# Mutating a helical minibinder against a PemK/MazF family toxin

A lone tryptophan near the target's C-terminus marked the binding site, where it formed a hydrophobic surface with a cluster of phenylalanines. The target was a PemK/MazF family toxin from a type II toxin-antitoxin system of Eubacteriales, and the binder was a three-helix protein of 65 residues.

Target sequence: MELHRYDIIEAELAYGTGSIQKKRRPYIIVSNEKGTANASIITVMPLTHIIKKQHLPVHGCLQAESETGLSMYSMILGEQPQTICKEEVIKKLGNVSDKKQRNNVNKVCFNTFFFGENIDWEEVLA

Starting binder: MKLEKLVEYAIEEVGMSKEDAKKLLEQAASTAKEYIKKGKSEEEIKKALQKVVDEFFERLDEEEQ

Backbone model:
């Protein structure tokens, strides 16, 4: 299966360290295109149709469109990135192809990268 | 980590164009420098940077890319 950044995929992933709880649900691939093409692992974020705390910077929403394969308006849970093997992907549902929707994904990833990490701005500016 | 490294990570990990990543992170760095010089707390800096990020992406949406 050929996988790309912004693909919407279905996977049944283990939840929680030390226990095996598996949920089949949609995910968005957010690892960069070079890594997604060449590595055996990818980074994904889960999608949910339960819209709670939509104001959080690590939450973004995707429209239900034929290109994404999503049947419902969905929220990206940017605070829950997971690194998985490509073999764990059950099927590809679609791709986020719209530029505005891709920018929304990028915003979620940016907020996760910068607000999930402690950046030492004095070092950056040195 | 130097600013150039942050720009590279935003391109690679966030999927931003080089131009957009540079614009956003240069603005973020400028804002951080101003707030550090004024003795602002880390929380105040984080809040100001969130506003920079929010406004940047709002402009991208308005430009109908």

All structures and effects on binding were computed, and none was tested by experiment.

Initially, binder helices 1 and 2 lay against target Phe110, Phe113, Phe114 and Trp121. Helix 3 shared that surface and extended toward polar target residues, including Lys107. Each candidate was made from the best design so far and compared with it.

## Ile36Gly

Binder Ile36, in helix 2, rested against target Trp121 and Glu122. Replacing it with glycine left predicted affinity about the same, and the mutation was not kept. Gly36 only grazed target Glu122, while binder Leu25 and Ala29 gained hydrophobic contacts that may have compensated.

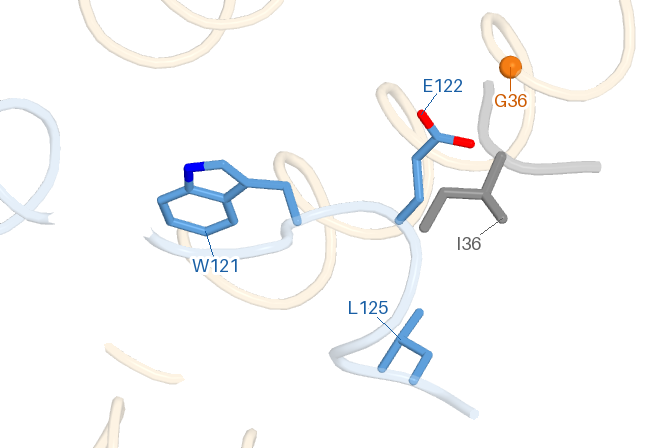
Ile36Gly beside target Trp121, Glu122 and Leu125, with the old side chain gray, the new residue orange and target residues blue. These views use one predicted model apiece and draw its polar contacts as dashes; the description keeps to bonds found in a majority of the models.

## Ile45Gly + Phe57Ile

In helix 3, binder Ile45 brushed target Trp121, and binder Phe57 lay against target Asn106 and Lys107. This candidate ranked far worse and was dropped. It could not be placed reliably on the target, so its contacts were unknown. Glycine may have destabilized the helix, or isoleucine may have covered less surface than the aromatic ring.

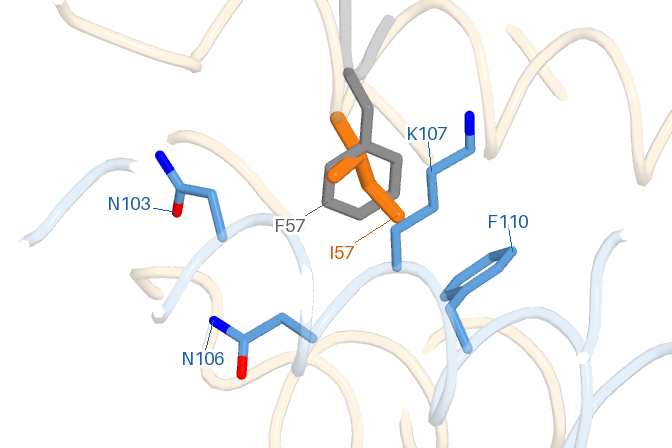
Phe57Ile, overlaid on the earlier design's pose, with target Asn103, Asn106, Lys107 and Phe110.

## Met1Val + Ala29Tyr

The binder's N-terminal Met1 made a backbone hydrogen bond to target Glu123, and its Ala29, in helix 2, lightly touched target Trp121 and Leu125. Predicted affinity fell, so the starting design stayed. Tyr29 pressed against target Trp121, Val124 and Leu125, but Val1 lacked the hydrogen bond. Either that loss or crowding by tyrosine could have been responsible.

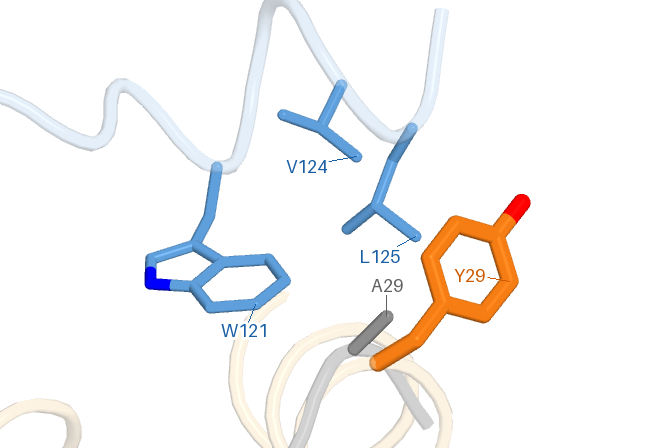
Ala29Tyr with target Trp121, Val124 and Leu125.

## Asp61Asn

Binder Asp61, late in helix 3, scarcely reached target Lys100 and Asn103. The mutation was predicted to boost binding and was carried forward. Asn61 settled against target Lys100 and hydrogen-bonded to target Asn103 and Asn104. An amide can donate as well as accept hydrogen bonds, which probably suited these asparagines better than a carboxylate did.

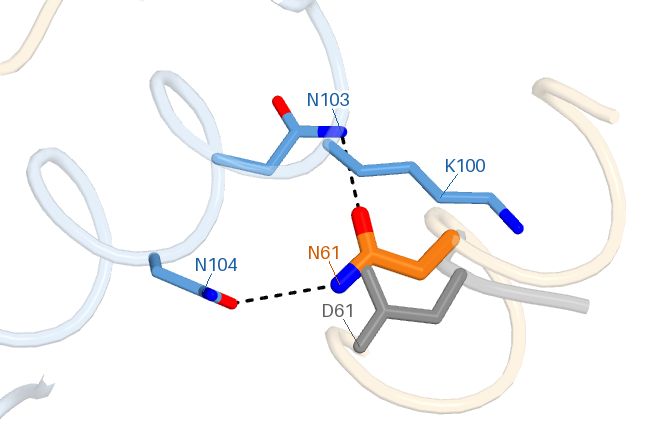
Asp61Asn with target Lys100, Asn103 and Asn104.

## Glu64Gln

At the end of helix 3, binder Glu64 formed a salt bridge with target Lys99. Glutamine ranked about level and was not adopted. It stayed against that lysine and hydrogen-bonded to target Asn103, apparently an even trade for the charge pair.

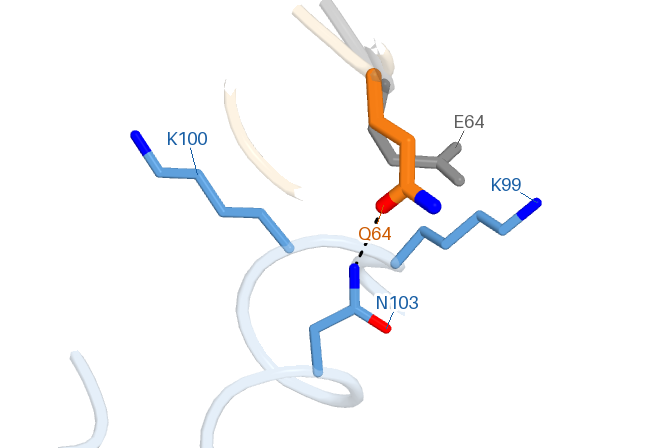
Glu64Gln with target Lys99, Lys100 and Asn103.

## Leu60Glu

Binder Leu60, also in helix 3, leaned on target Asn103. With glutamate, predicted affinity decreased, and leucine was retained. Glu60 made only glancing contact there, and binder Asn61 lost its hydrogen bond to target Asn104. A charged side chain may have favored solvent over packing.

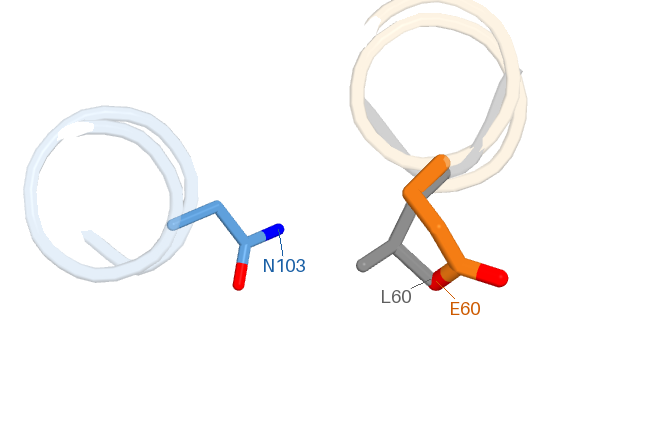
Leu60Glu beside target Asn103.

## Val14Ala

Binder Val14, at the end of helix 1, touched target Asn106, Cys109 and Phe110 and made a backbone hydrogen bond to target Arg5. Predicted affinity rose, making this the best design so far. Ala14 kept the contacts with target Cys109 and Phe110. Binder Ala10 now reached that ring too, and binder Gly15 made a backbone hydrogen bond to target Asn106. Smaller and better suited to a helix, alanine probably let this segment sit closer.

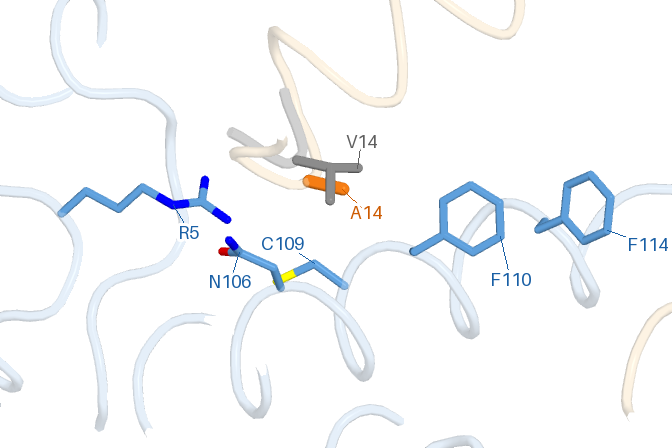
Val14Ala with target Arg5, Asn106, Cys109, Phe110 and Phe114.

## Tyr9Gln

In helix 1, binder Tyr9 lay against target Phe113. The ranking hardly moved, and tyrosine stayed. Gln9 preserved the contact and added a hydrogen bond to target Glu117, while binder Gly15 lost its bond to target Asn106. An aromatic ring therefore seemed optional here.

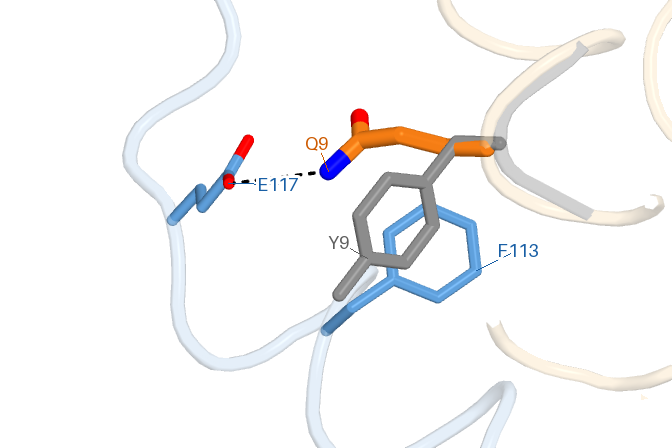
Tyr9Gln with target Phe113 and Glu117.

## Leu3Trp + Leu25Tyr

Binder Leu3, in helix 1, contacted target Val124, and binder Leu25, in helix 2, contacted target Phe110 and Phe114. The pair was predicted to diminish binding and was discarded. Trp3 spread across target Phe114, Ile119, Glu123 and Val124, but Tyr25 had no stable target contact, and binder Met16 left target Phe110. Losses at the phenylalanine cluster may have outweighed the gains, though neither mutation was tested alone.

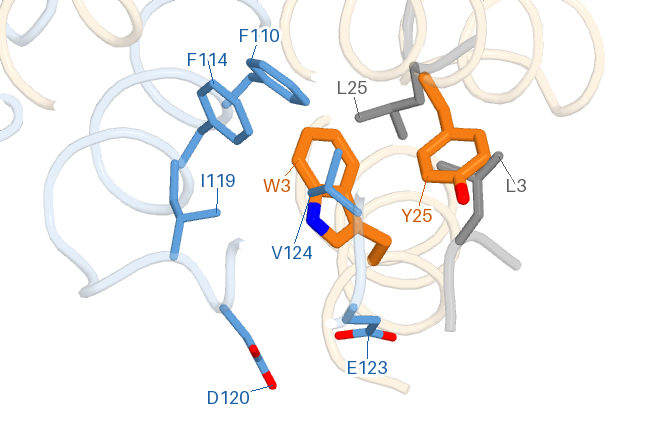
Leu3Trp + Leu25Tyr with target Phe110, Phe114, Ile119, Asp120, Glu123 and Val124.

## Ile11Ala

Binder Ile11, in helix 1, had no consistent contact with the target. Predicted affinity held steady with alanine, which was not kept. Ala11 likewise stayed clear of the target, suggesting that the position contributed little to the interface.

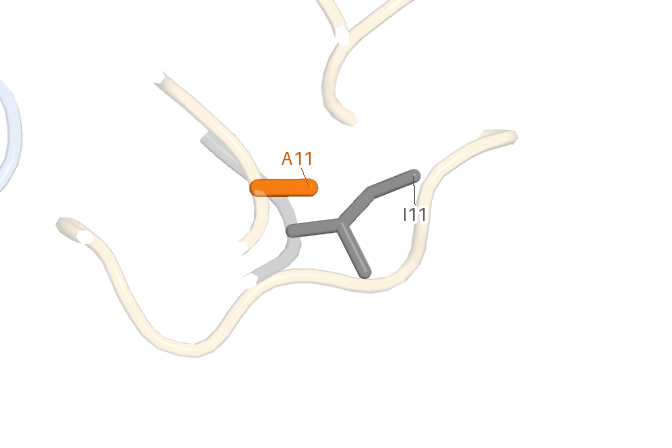
Ile11Ala, with no target residue near enough to draw.

## Leu60Tyr

Binder Leu60, still against target Asn103, was next exchanged for tyrosine. The candidate ranked worse and was set aside. Tyr60 maintained that contact and others appeared elsewhere, so the contacts did not explain the decline.

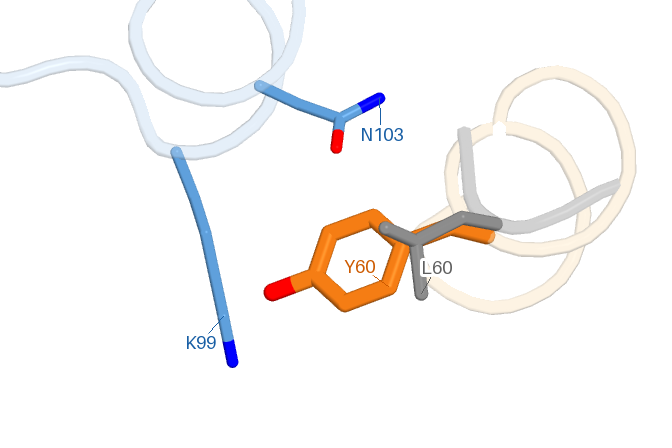
Leu60Tyr with target Lys99 and Asn103.

## Lys33Ile

In helix 2, binder Lys33 rested on target Leu125. Isoleucine made no clear difference to predicted affinity and was not retained. It reached target Trp121 as well, but binder Gln50 and Val53 lost touch with target Phe115, possibly cancelling the gain.

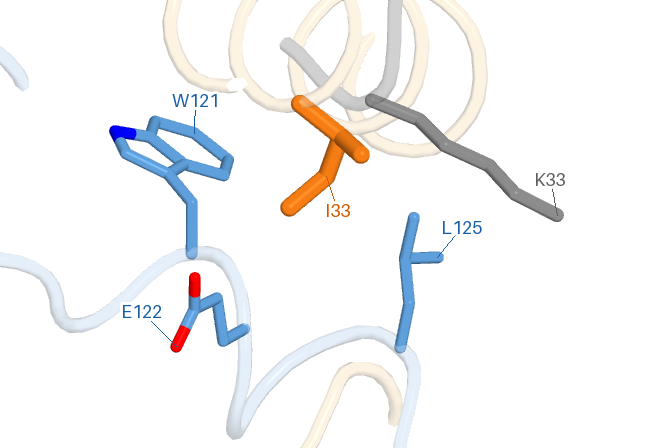
Lys33Ile with target Trp121, Glu122 and Leu125.

## Ala28Leu

Binder Ala28, in helix 2, skimmed target Phe114 and Trp121. This candidate ranked alongside the best design so far, which remained in place. Leu28 met target Phe110 and Phe114, while binder Leu25 and Val53 lost contact with the latter. The larger side chain seemed merely to take over its neighbors' packing.

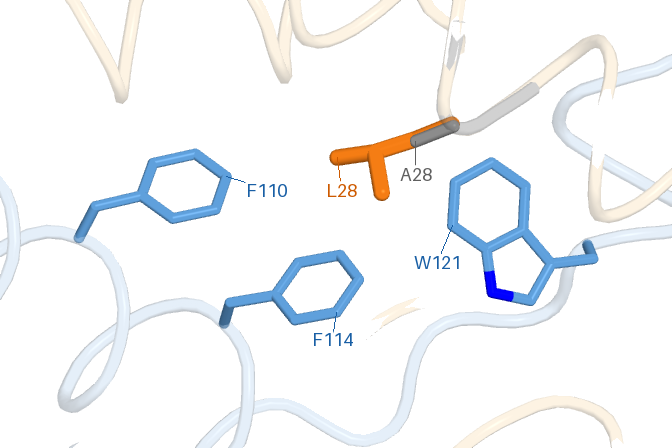
Ala28Leu with target Phe110, Phe114 and Trp121.

## Glu13Leu + Gly15Asn

Binder Glu13, in helix 1, and Gly15, in the following loop, made backbone hydrogen bonds to target Arg5 and Asn106, respectively. Predicted affinity increased, and both mutations were carried forward. In place of those bonds, Leu13 covered target Phe113, while Asn15 lay against target Arg5 and hydrogen-bonded to target Tyr6. Binder Asn61 lost its bond to target Asn104. The benefit could have come from burying the aromatic ring, from the new polar contact, or from both.

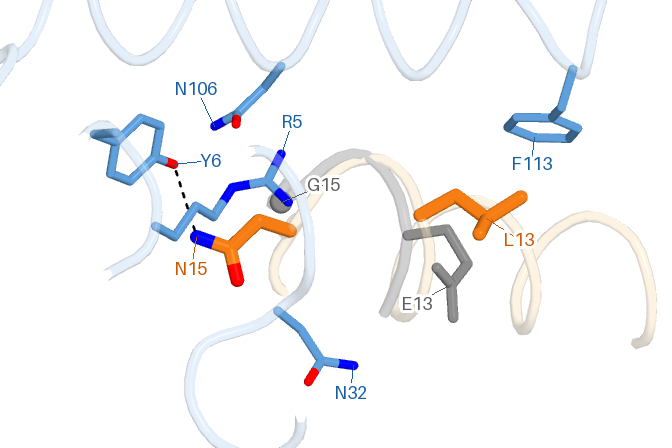
Glu13Leu + Gly15Asn with target Arg5, Tyr6, Asn32, Asn106 and Phe113.

## Ala14Gly

Binder Ala14 sat against target Cys109 and Phe110. Without its methyl group, predicted affinity fell sharply, so alanine stayed. Gly14 made a backbone hydrogen bond to target Asn106 but lost both packing contacts, and the binder's N-terminal contacts with target Glu123 and Val124 disappeared. Alanine probably offered a balance, supplying packing and helix stability without valine's branched bulk.

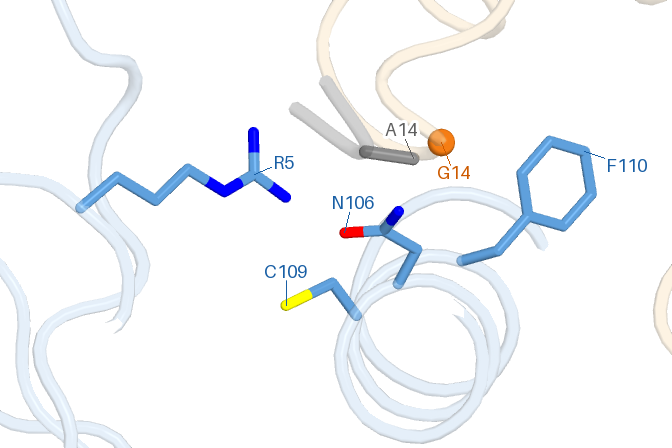
Ala14Gly with target Arg5, Asn106, Cys109 and Phe110.

## Leu6Ala + Leu25Arg

Binder Leu6, in helix 1, touched target Val124, and binder Leu25 spanned target Phe110 and Phe114. Together the mutations ranked far worse, and neither was kept. Ala6 met target Phe114 and Ile119, but Arg25 found no lasting partner on the target. Binder Met16 and Ala32 also lost target Phe110 and Trp121, respectively. A charge probably fitted poorly among the aromatic rings, although shortening Leu6 may have contributed.

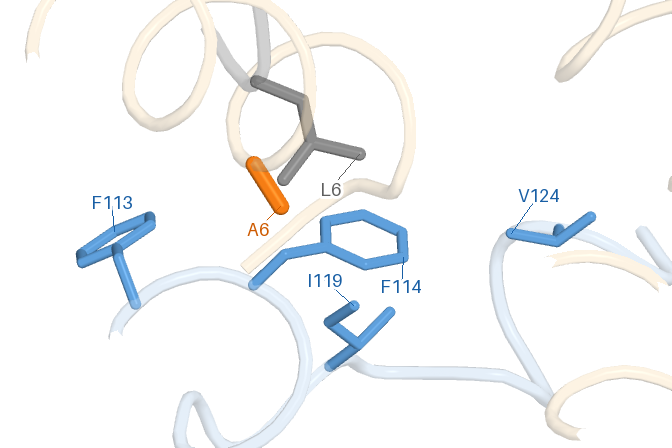
Leu6Ala with target Phe113, Phe114, Ile119 and Val124.

## Glu4Thr

Early in helix 1, binder Glu4 made no persistent target contact. Predicted affinity was essentially unchanged, and glutamate remained. Thr4 did not engage the target either, consistent with a position outside the interface.

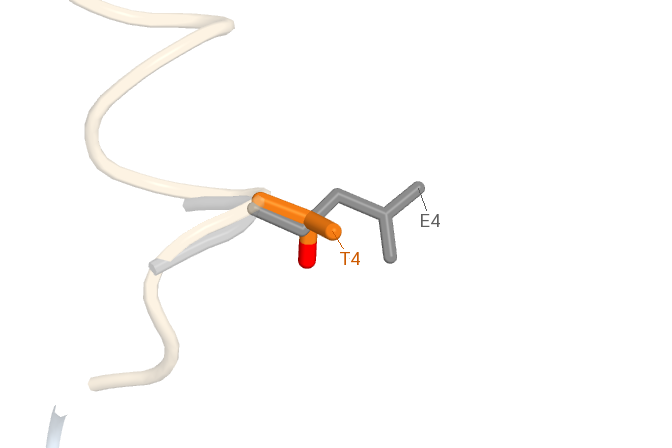
Glu4Thr, with no target residue within drawing distance.

## Val53Ile

Binder Val53, in helix 3, nestled among target Phe110, Phe114 and Phe115. Isoleucine ranked about the same and was passed over. It touched the same rings, while binder Leu49 lost target Phe115, so the extra carbon apparently added no useful packing.

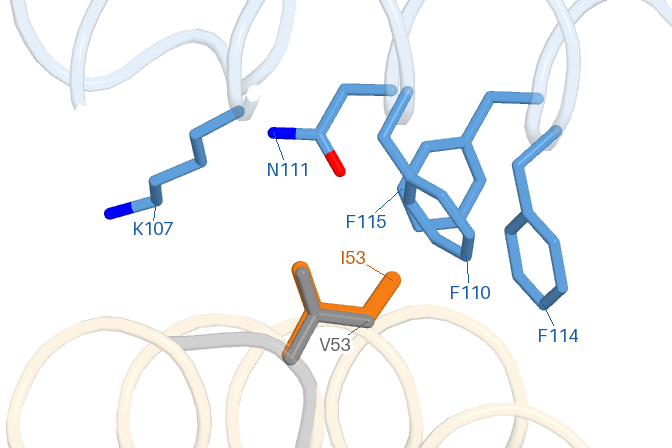
Val53Ile with target Lys107, Phe110, Asn111, Phe114 and Phe115.

## Leu60Ile

Binder Leu60, in contact with target Asn103, was changed to its isomer. No clear shift in predicted affinity followed, and leucine was kept. Ile60 only brushed that asparagine, as glutamate had. Aliphatic character, which glutamate and tyrosine lacked, may therefore have mattered more than the contact itself.

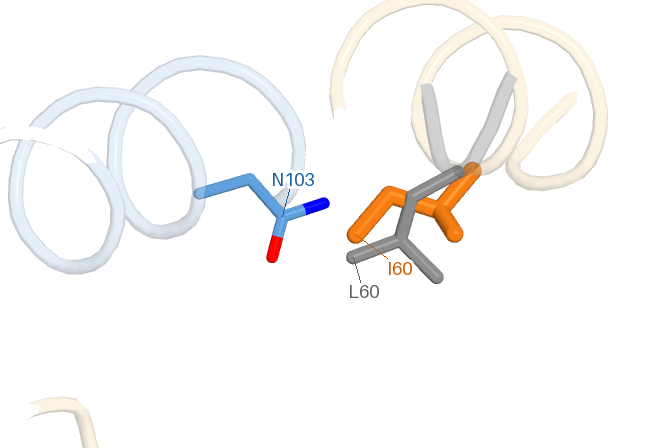
Leu60Ile beside target Asn103.

## The final design and what the predictions favored

The best design overall carried Glu13Leu + Val14Ala + Gly15Asn + Asp61Asn. It ranked far better than the start, and its interface was predicted with confidence.

Final binder: MKLEKLVEYAIELANMSKEDAKKLLEQAASTAKEYIKKGKSEEEIKKALQKVVDEFFERLNEEEQ

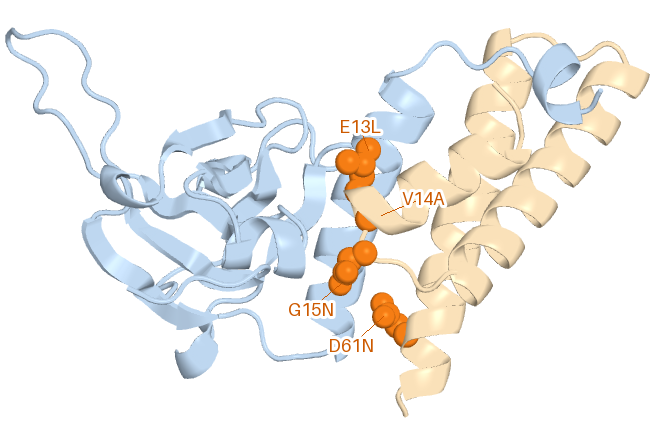
The final complex, with the target pale blue, the binder pale orange and the side chains that differ from the start as orange spheres.

The predictions favored a largely aliphatic binder face against the target's aromatic rings. Binder Ala10, Leu13, Ala14, Met16, Leu24, Leu25, Leu49 and Val53 covered the cluster of target Phe110, Phe113, Phe114 and Phe115, joined by binder Tyr9 and Phe57. Binder Ala32, Ile36 and Leu49 bordered target Trp121. Size appeared to matter most clearly at binder position 14, where alanine outranked both valine and glycine, whereas extra bulk at 28 or 53 brought no gain.

At the polar margins, the favored binder had asparagine at 61, facing target Lys100 and Asn103, and asparagine at 15, facing target Arg5 and Tyr6, though the latter was assessed only together with Leu13. Binder position 60 accepted leucine or isoleucine, and 64 accepted glutamate or glutamine.

The predictions argued against glycine at binder position 14 and glutamate or tyrosine at 60. Less certainly, because these mutations came in pairs, they also argued against tyrosine or arginine at 25, against Met1Val + Ala29Tyr, and against giving up Ile45 and Phe57.